The target is a bacterial polymerase nucleotidyl transferase domain-containing protein.

Its sequence is: MDKEMLDTINQYKKNLEALGIRAKKIIIYGSYASGNARTDSDLDLLVLSNDLKNMDLWERLCILGRARLGIKRPMEILGMTEEEYETEHGFSFIRDEVKAKGIEII

The starting minibinder is: GKMLLRQMLEALEEDDFKDAERLARKYLRELRREGKVTEDHLILETAAEAVIILAARVIKTGIGKEEKKADMQFLVELMLELA

The predicted pose of the binder on its target:
Amino acid sequence: MDKEMLDTINQYKKNLEALGIRAKKIIIYGSYASGNARTDSDLDLLVLSNDLKNMDLWERLCILGRARLGIKRPMEILGMTEEEYETEHGFSFIRDEVKAKGIEII
Amino acid sequence: GKMLLRQMLEALEEDDFKDAERLARKYLRELRREGKVTEDHLILETAAEAVIILAARVIKTGIGKEEKKADMQFLVELMLELA
Repeated sequence: MDKEMLDTINQYKKNLEALGIRAKKIIIYGSYASGNARTDSDLDLLVLSNDLKNMDLWERLCILGRARLGIKRPMEILGMTEEEYETEHGFSFIRDEVKAKGIEII
Repeated sequence: GKMLLRQMLEALEEDDFKDAERLARKYLRELRREGKVTEDHLILETAAEAVIILAARVIKTGIGKEEKKADMQFLVELMLELA
């Protein structure tokens, strides 16, 4: 695990907390999880937080986007509640990419 | 700018998810080239990335096509209002 990447994820977590979003878990997926990342690859994160419960998709993306302020590393951020993550069934993108291939960091 | 977002909506209406993804990637490149680091730009970047991910998954798997299409349309309409 790259120390600089962990520092970036921890900073993002702090930024989320400042906005009222407490990340229960943060999961890396995509190229970093599969071992195909290049030095300039986006850091793909799934944030699990019950503080997202009453937000629609746009509201979630707004706050997840705001939390990127001050972070220079390219990031792709998705978010959902723990319940949404645990109760997804069938062929959702979340099951195939994150549950099977993701690396839980926090 | 806004012209790419309107073209994305047209592509989504026609179920042309490859063109929607292409346009979203082009829009994201234009946002990054502007170099602005305002909250609005970061929100637009994050939303554009979500559209790219949703479109790519529809192209690859076909799973949840109608739900993802609706989500992409919802996002692009709000991006138009913010932009």

All structures and binding outcomes here are computed predictions, not assay results.

Our first trial, binder Leu75 to Val, is worth a look, because it greatly improves predicted binding. Both side chains sit on the binder's fourth helix against target Leu57, Trp58 and Leu61. Since the partners are unchanged, the likely explanation is shape: the shorter valine may fit this hydrophobic patch more comfortably. This variant becomes the parent sequence, the one we build on and compare against.

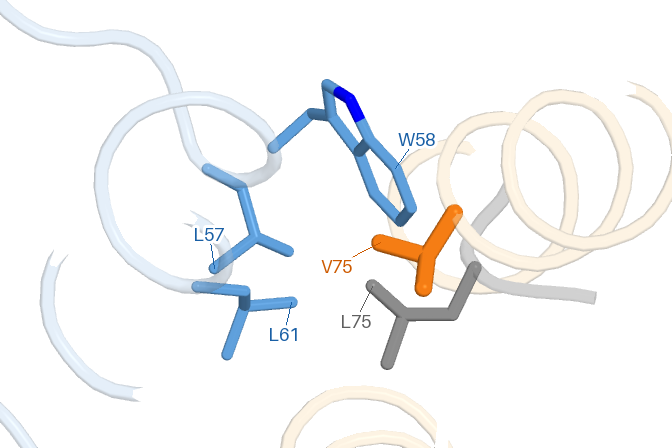
Binder Leu75 (gray) to Val (orange), with target Leu57, Trp58 and Leu61 in blue. Here and below, any dashes link polar atoms that lie close in one sampled model; the text goes by what most predictions agree on, which may be fewer bonds.

The second trial changes binder Glu49 to Ser, Lys60 to Ser and Leu78 to Lys. Per the model, binding moves upward from the parent sequence. Position 49, on the third helix, gives up a salt bridge to target Arg68 but stops holding a negative charge near target Asp42 and Glu76, which may relieve repulsion. Position 60 loses only marginal contacts, and Lys78 lies against target Trp58 as leucine did. We cannot divide the credit, and all three mutations carry forward.

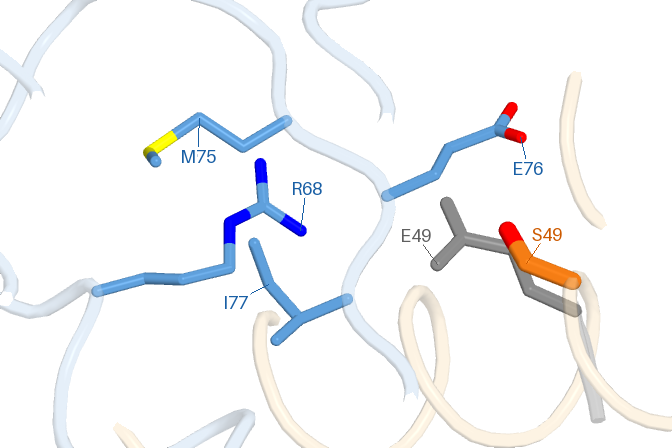
Binder Glu49 to Ser, with target Arg68, Met75, Glu76 and Ile77.

If binder Arg57 to Glu is tested, it should come out ahead of the parent sequence. The arginine, on the third helix, rests against target Phe93. Glutamate contacts the target loop from Phe91 to Phe93, hydrogen bonding to the Ser92 side chain and the backbone of Ser92 and Phe93. A carboxylate is a good acceptor for backbone NH groups, which plausibly explains the gain. Binder Lys68 also shifts onto target Gly90 and Phe91. Glu57 joins the parent sequence.

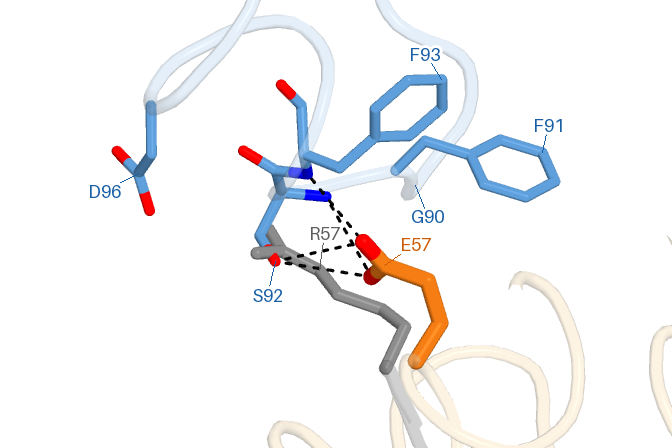
Binder Arg57 to Glu, with target Gly90 through Phe93 and Asp96.

The next trial combines binder Ala20 to Val, Glu57 to Asp and Val75 to Ile, and it leaves predicted binding about where it was. Aspartate keeps the hydrogen bonds to target Ser92 and Phe93, so a shorter acid seems to serve. Ile75 still meets target Leu57 and Leu61, and position 20 makes no lasting contact. The parent sequence stays.

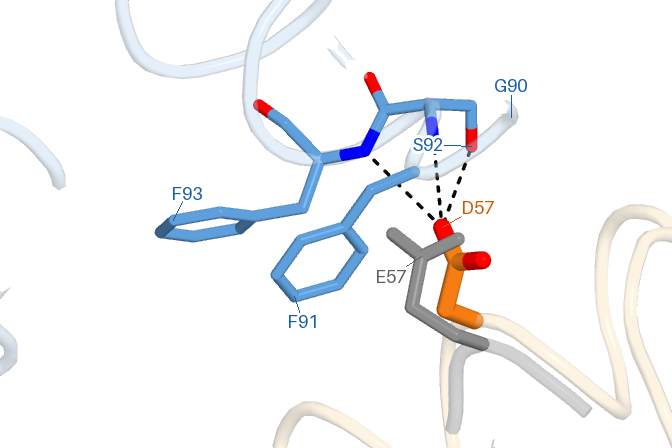
Binder Glu57 to Asp, beside target Gly90 through Phe93.

After binder Leu28 to Pro, modelled binding moves neither up nor down. This second-helix leucine only grazes target Glu76, so there is little contact to lose. Proline often disrupts helices, but no penalty shows here. The mutation is not kept.

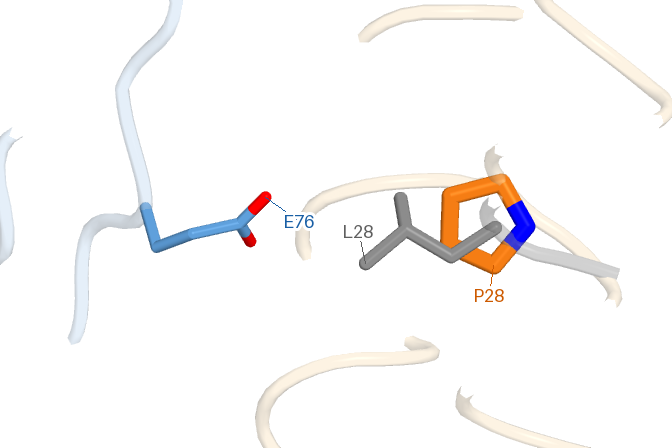
Binder Leu28 to Pro, with target Glu76.

Now take binder Leu42 to Phe, Glu57 to Pro and Val75 to Ile. This variant is expected to fall behind the parent sequence. Phe42 adds target Gly65 to its neighbours Arg68 and Leu69, and Ile75 loses target Trp58. Pro57 lets go of the target loop entirely, which makes it the likeliest cause, though this trial does not isolate it. We keep none of them.

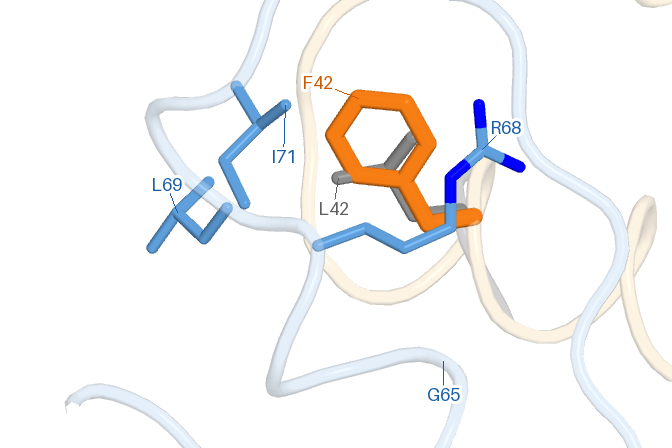
Binder Leu42 to Phe, with target Gly65, Arg68 and Leu69.

Binder Lys68 to Arg deserves a look, because it doesn't move predicted binding. The lysine, on the fourth helix, hydrogen bonds to the backbone of target Gly90 and leans on Phe91, while arginine only brushes them. Those contacts may be dispensable, or binder Ile53 may compensate by reaching target Phe91. Lysine stays.

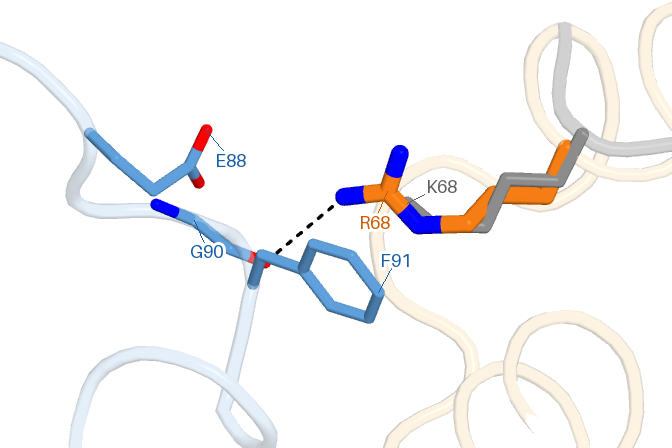
Binder Lys68 to Arg, near target Glu88, Gly90 and Phe91.

With binder Glu45 to Lys, Glu57 to Arg and Phe74 to Ser, computed binding moves downward from the parent sequence. Position 45 forfeits its salt bridge to target Arg68. Arg57 bonds to the backbone of target Gly90 and Phe91 instead of Ser92 and Phe93. Ser74 no longer reaches target Asp56 and Trp58, which the aromatic ring covered. Any of these could contribute, and all are dropped.

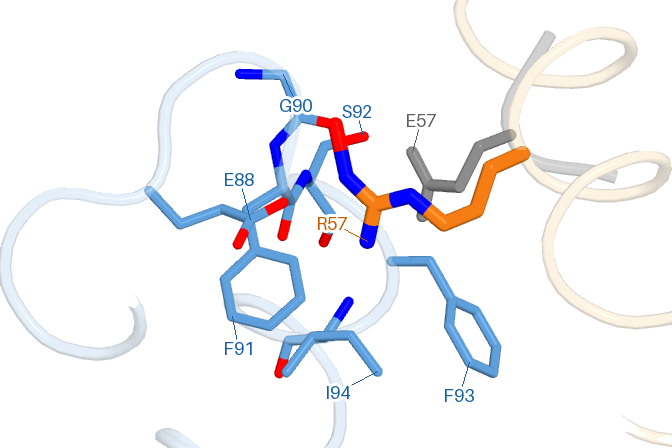
Binder Glu57 to Arg, with target Glu88 and Gly90 through Ile94.

If binder Thr46 to Glu is tested, it should come out level with the parent sequence. Threonine, on the third helix, sits against target Leu61 and Gly65. Glutamate leaves them for a salt bridge to target Arg68 and a hydrogen bond to the backbone of Ile77, on a target strand. It looks like an even trade of packing for polar contacts, and threonine remains.

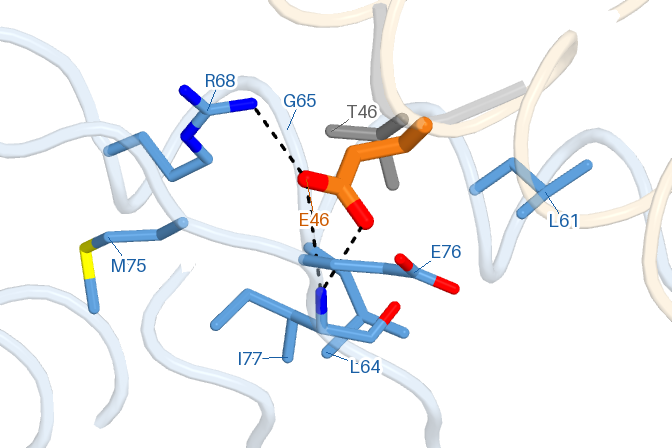
Binder Thr46 to Glu, among target Leu61, Gly65, Arg68, Glu76 and Ile77.

The trial of binder Glu39 to Arg, Ala47 to Val and Glu57 to Leu merits attention, because it severely impairs predicted binding. At position 39, a salt bridge with target Arg66 gives way to two neighbouring positive charges. Binder Leu57 touches target Phe93, but its side chain cannot hydrogen bond to the loop. Val47 presses closer to target Trp58 and Leu61, which could help or crowd. The lost polar pairings are plausible causes, and the parent sequence stands.

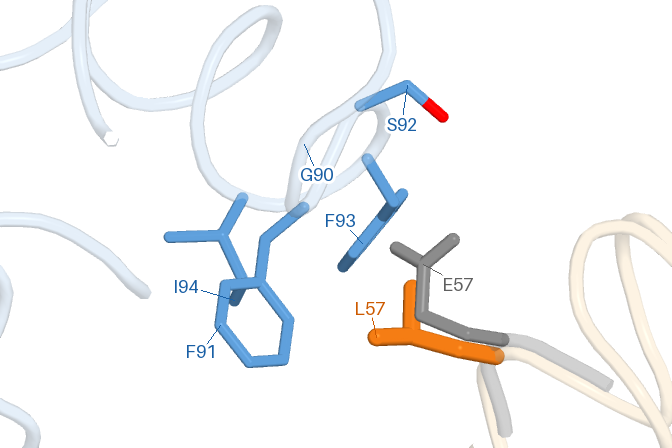
Binder Glu57 to Leu, beside target Gly90 through Ile94.

Per the model, binding after binder Val75 to Ala holds steady. Alanine makes only glancing contact with target Leu57, Trp58 and Leu61, so filling this space snugly appears to be optional. That suggests the original leucine was an awkward fit. We retain valine.

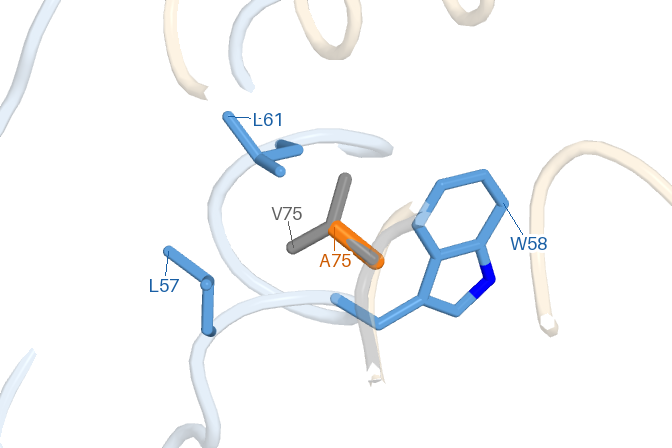
Binder Val75 to Ala, with target Leu57, Trp58 and Leu61.

A variant with binder Ser49 to Asn, Glu57 to Met and Asp71 to Arg is predicted to trail the parent sequence. Positions 49 and 71 keep their respective target partners, Glu76 and Leu57. Methionine holds only target Phe93, without the hydrogen bonds, and binder Leu54 and Lys68 also come off that loop. Suspicion again falls on position 57, and nothing carries forward.

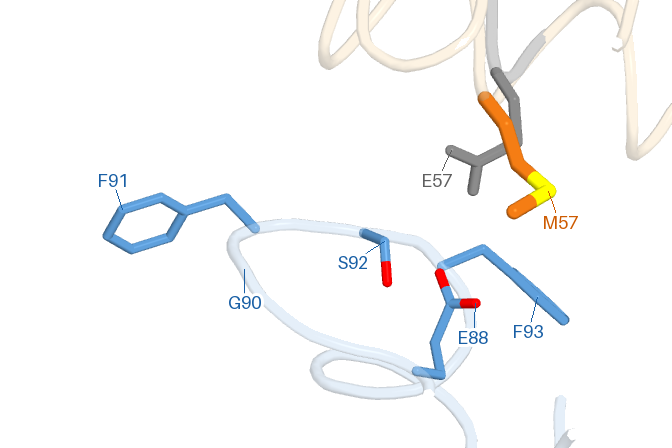
Binder Glu57 to Met, with target Glu88 and Gly90 through Phe93.

Consider binder Glu39 to Tyr, Thr46 to Lys and Lys78 to Leu, which together sharply weaken predicted binding. Tyrosine lies against target Arg66 and Leu69 but cannot form the salt bridge. Lys46 bonds to the backbone of target Ile77, yet brings positive charge toward a target helix bearing Arg66 and Arg68. Leu78 keeps the contact with target Trp58. Poorer charge matching is a reasonable inference, and the set is discarded.

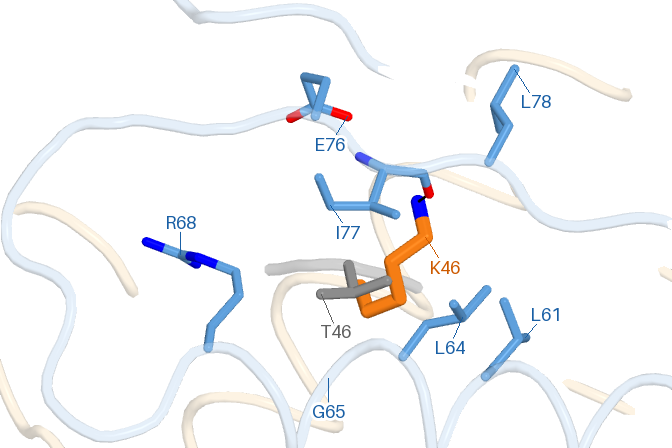
Binder Thr46 to Lys, among target Leu61, Leu64, Gly65, Arg68 and Ile77.

After binder Arg32 to Ala, computed binding neither rises nor falls. The mutation removes a salt bridge from the second helix to target Asp42. Such pairs often barely repay the cost of shedding water, which may be the case here. The parent sequence keeps arginine.

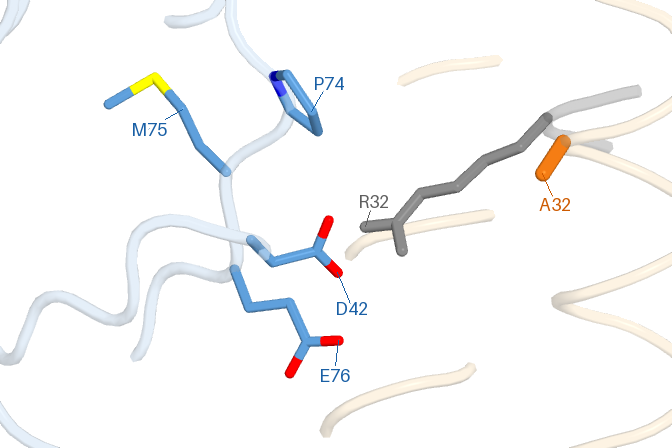
Binder Arg32 to Ala, with target Asp42 and Pro74 through Glu76.

If binder Val75 to Ile is tested alone, it should match the parent sequence. Isoleucine keeps only Leu61 of valine's three target partners, while binder Ala47 and Phe74 pick up target Trp58 and Leu57, respectively. Isoleucine is as large as leucine but branches like valine, so shape seems to matter as well as volume. Valine stays.

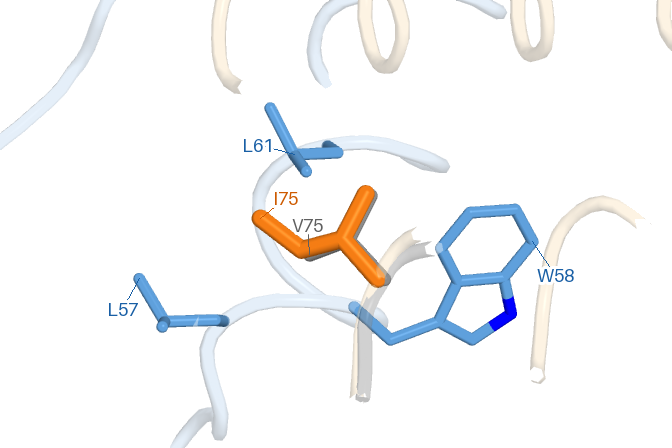
Binder Val75 to Ile, beside target Leu57, Trp58 and Leu61.

Binder Val75 to Tyr is worth a look, because it greatly impairs predicted binding. Tyrosine contacts target Leu57 and Leu61 but loses Trp58, and binder Phe74 parts from target Asp56. Lost contacts alone don't explain this, since alanine is tolerated. More probably, the long, rigid ring crowds the interface. It is not kept.

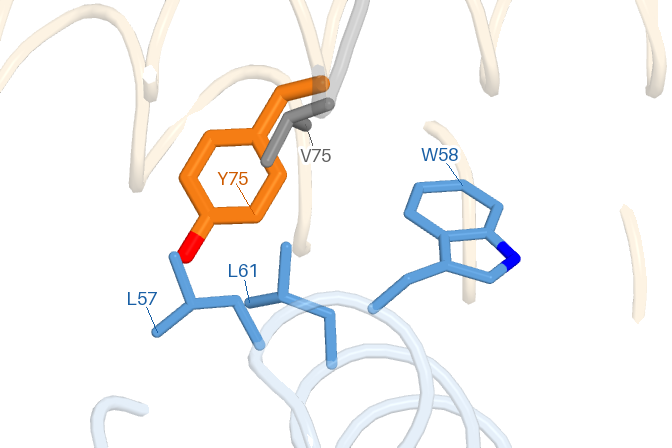
Binder Val75 to Tyr, with target Leu57, Trp58 and Leu61.

The best design overall is therefore the one from the third trial, carrying Glu49 to Ser, Arg57 to Glu, Lys60 to Ser, Leu75 to Val and Leu78 to Lys. It is predicted to bind far better than the start, and its interface is modelled with confidence.

Its sequence is: GKMLLRQMLEALEEDDFKDAERLARKYLRELRREGKVTEDHLILETAASAVIILAAEVISTGIGKEEKKADMQFVVEKMLELA

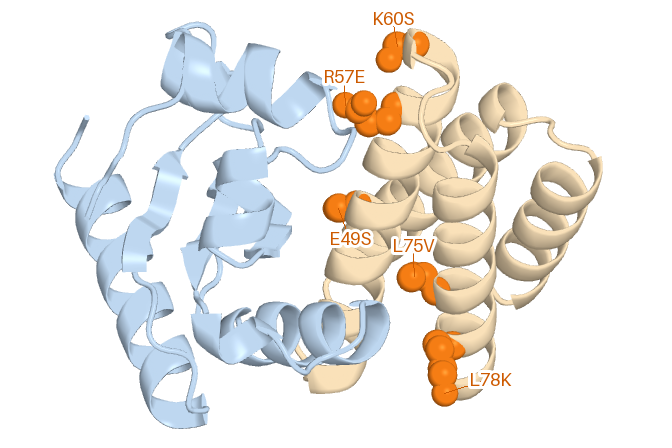
The whole final complex, with the target pale blue, the binder pale orange and side chains that differ from the start as orange spheres.

So what does this target want? The predictions favor a binder whose third and fourth helices cover target Leu57, Trp58 and Leu61 with largely hydrophobic side chains, including Ile43, Ala50, Phe74, Met79 and Leu82. Within that patch, binder position 75 does best when small or branched near the backbone: valine, alanine and isoleucine serve, while leucine and tyrosine fare far worse.

At binder position 57, the predictions favor an acid that hydrogen bonds to target Ser92 and Phe93. Every variant that replaces it with a nonacidic residue falls behind, though each carries other mutations too. With less certainty, because the evidence comes from combinations, they favor glutamates at binder positions 39 and 45, facing target Arg66 and Arg68, and a small neutral residue at 49. Binder positions 28, 32 and 68 tolerate the changes tried, and 46 accepts glutamate. What they disfavor is a long or bulky side chain at 75, losing the acid at 57 and, probably, adding positive charge opposite the target's arginines.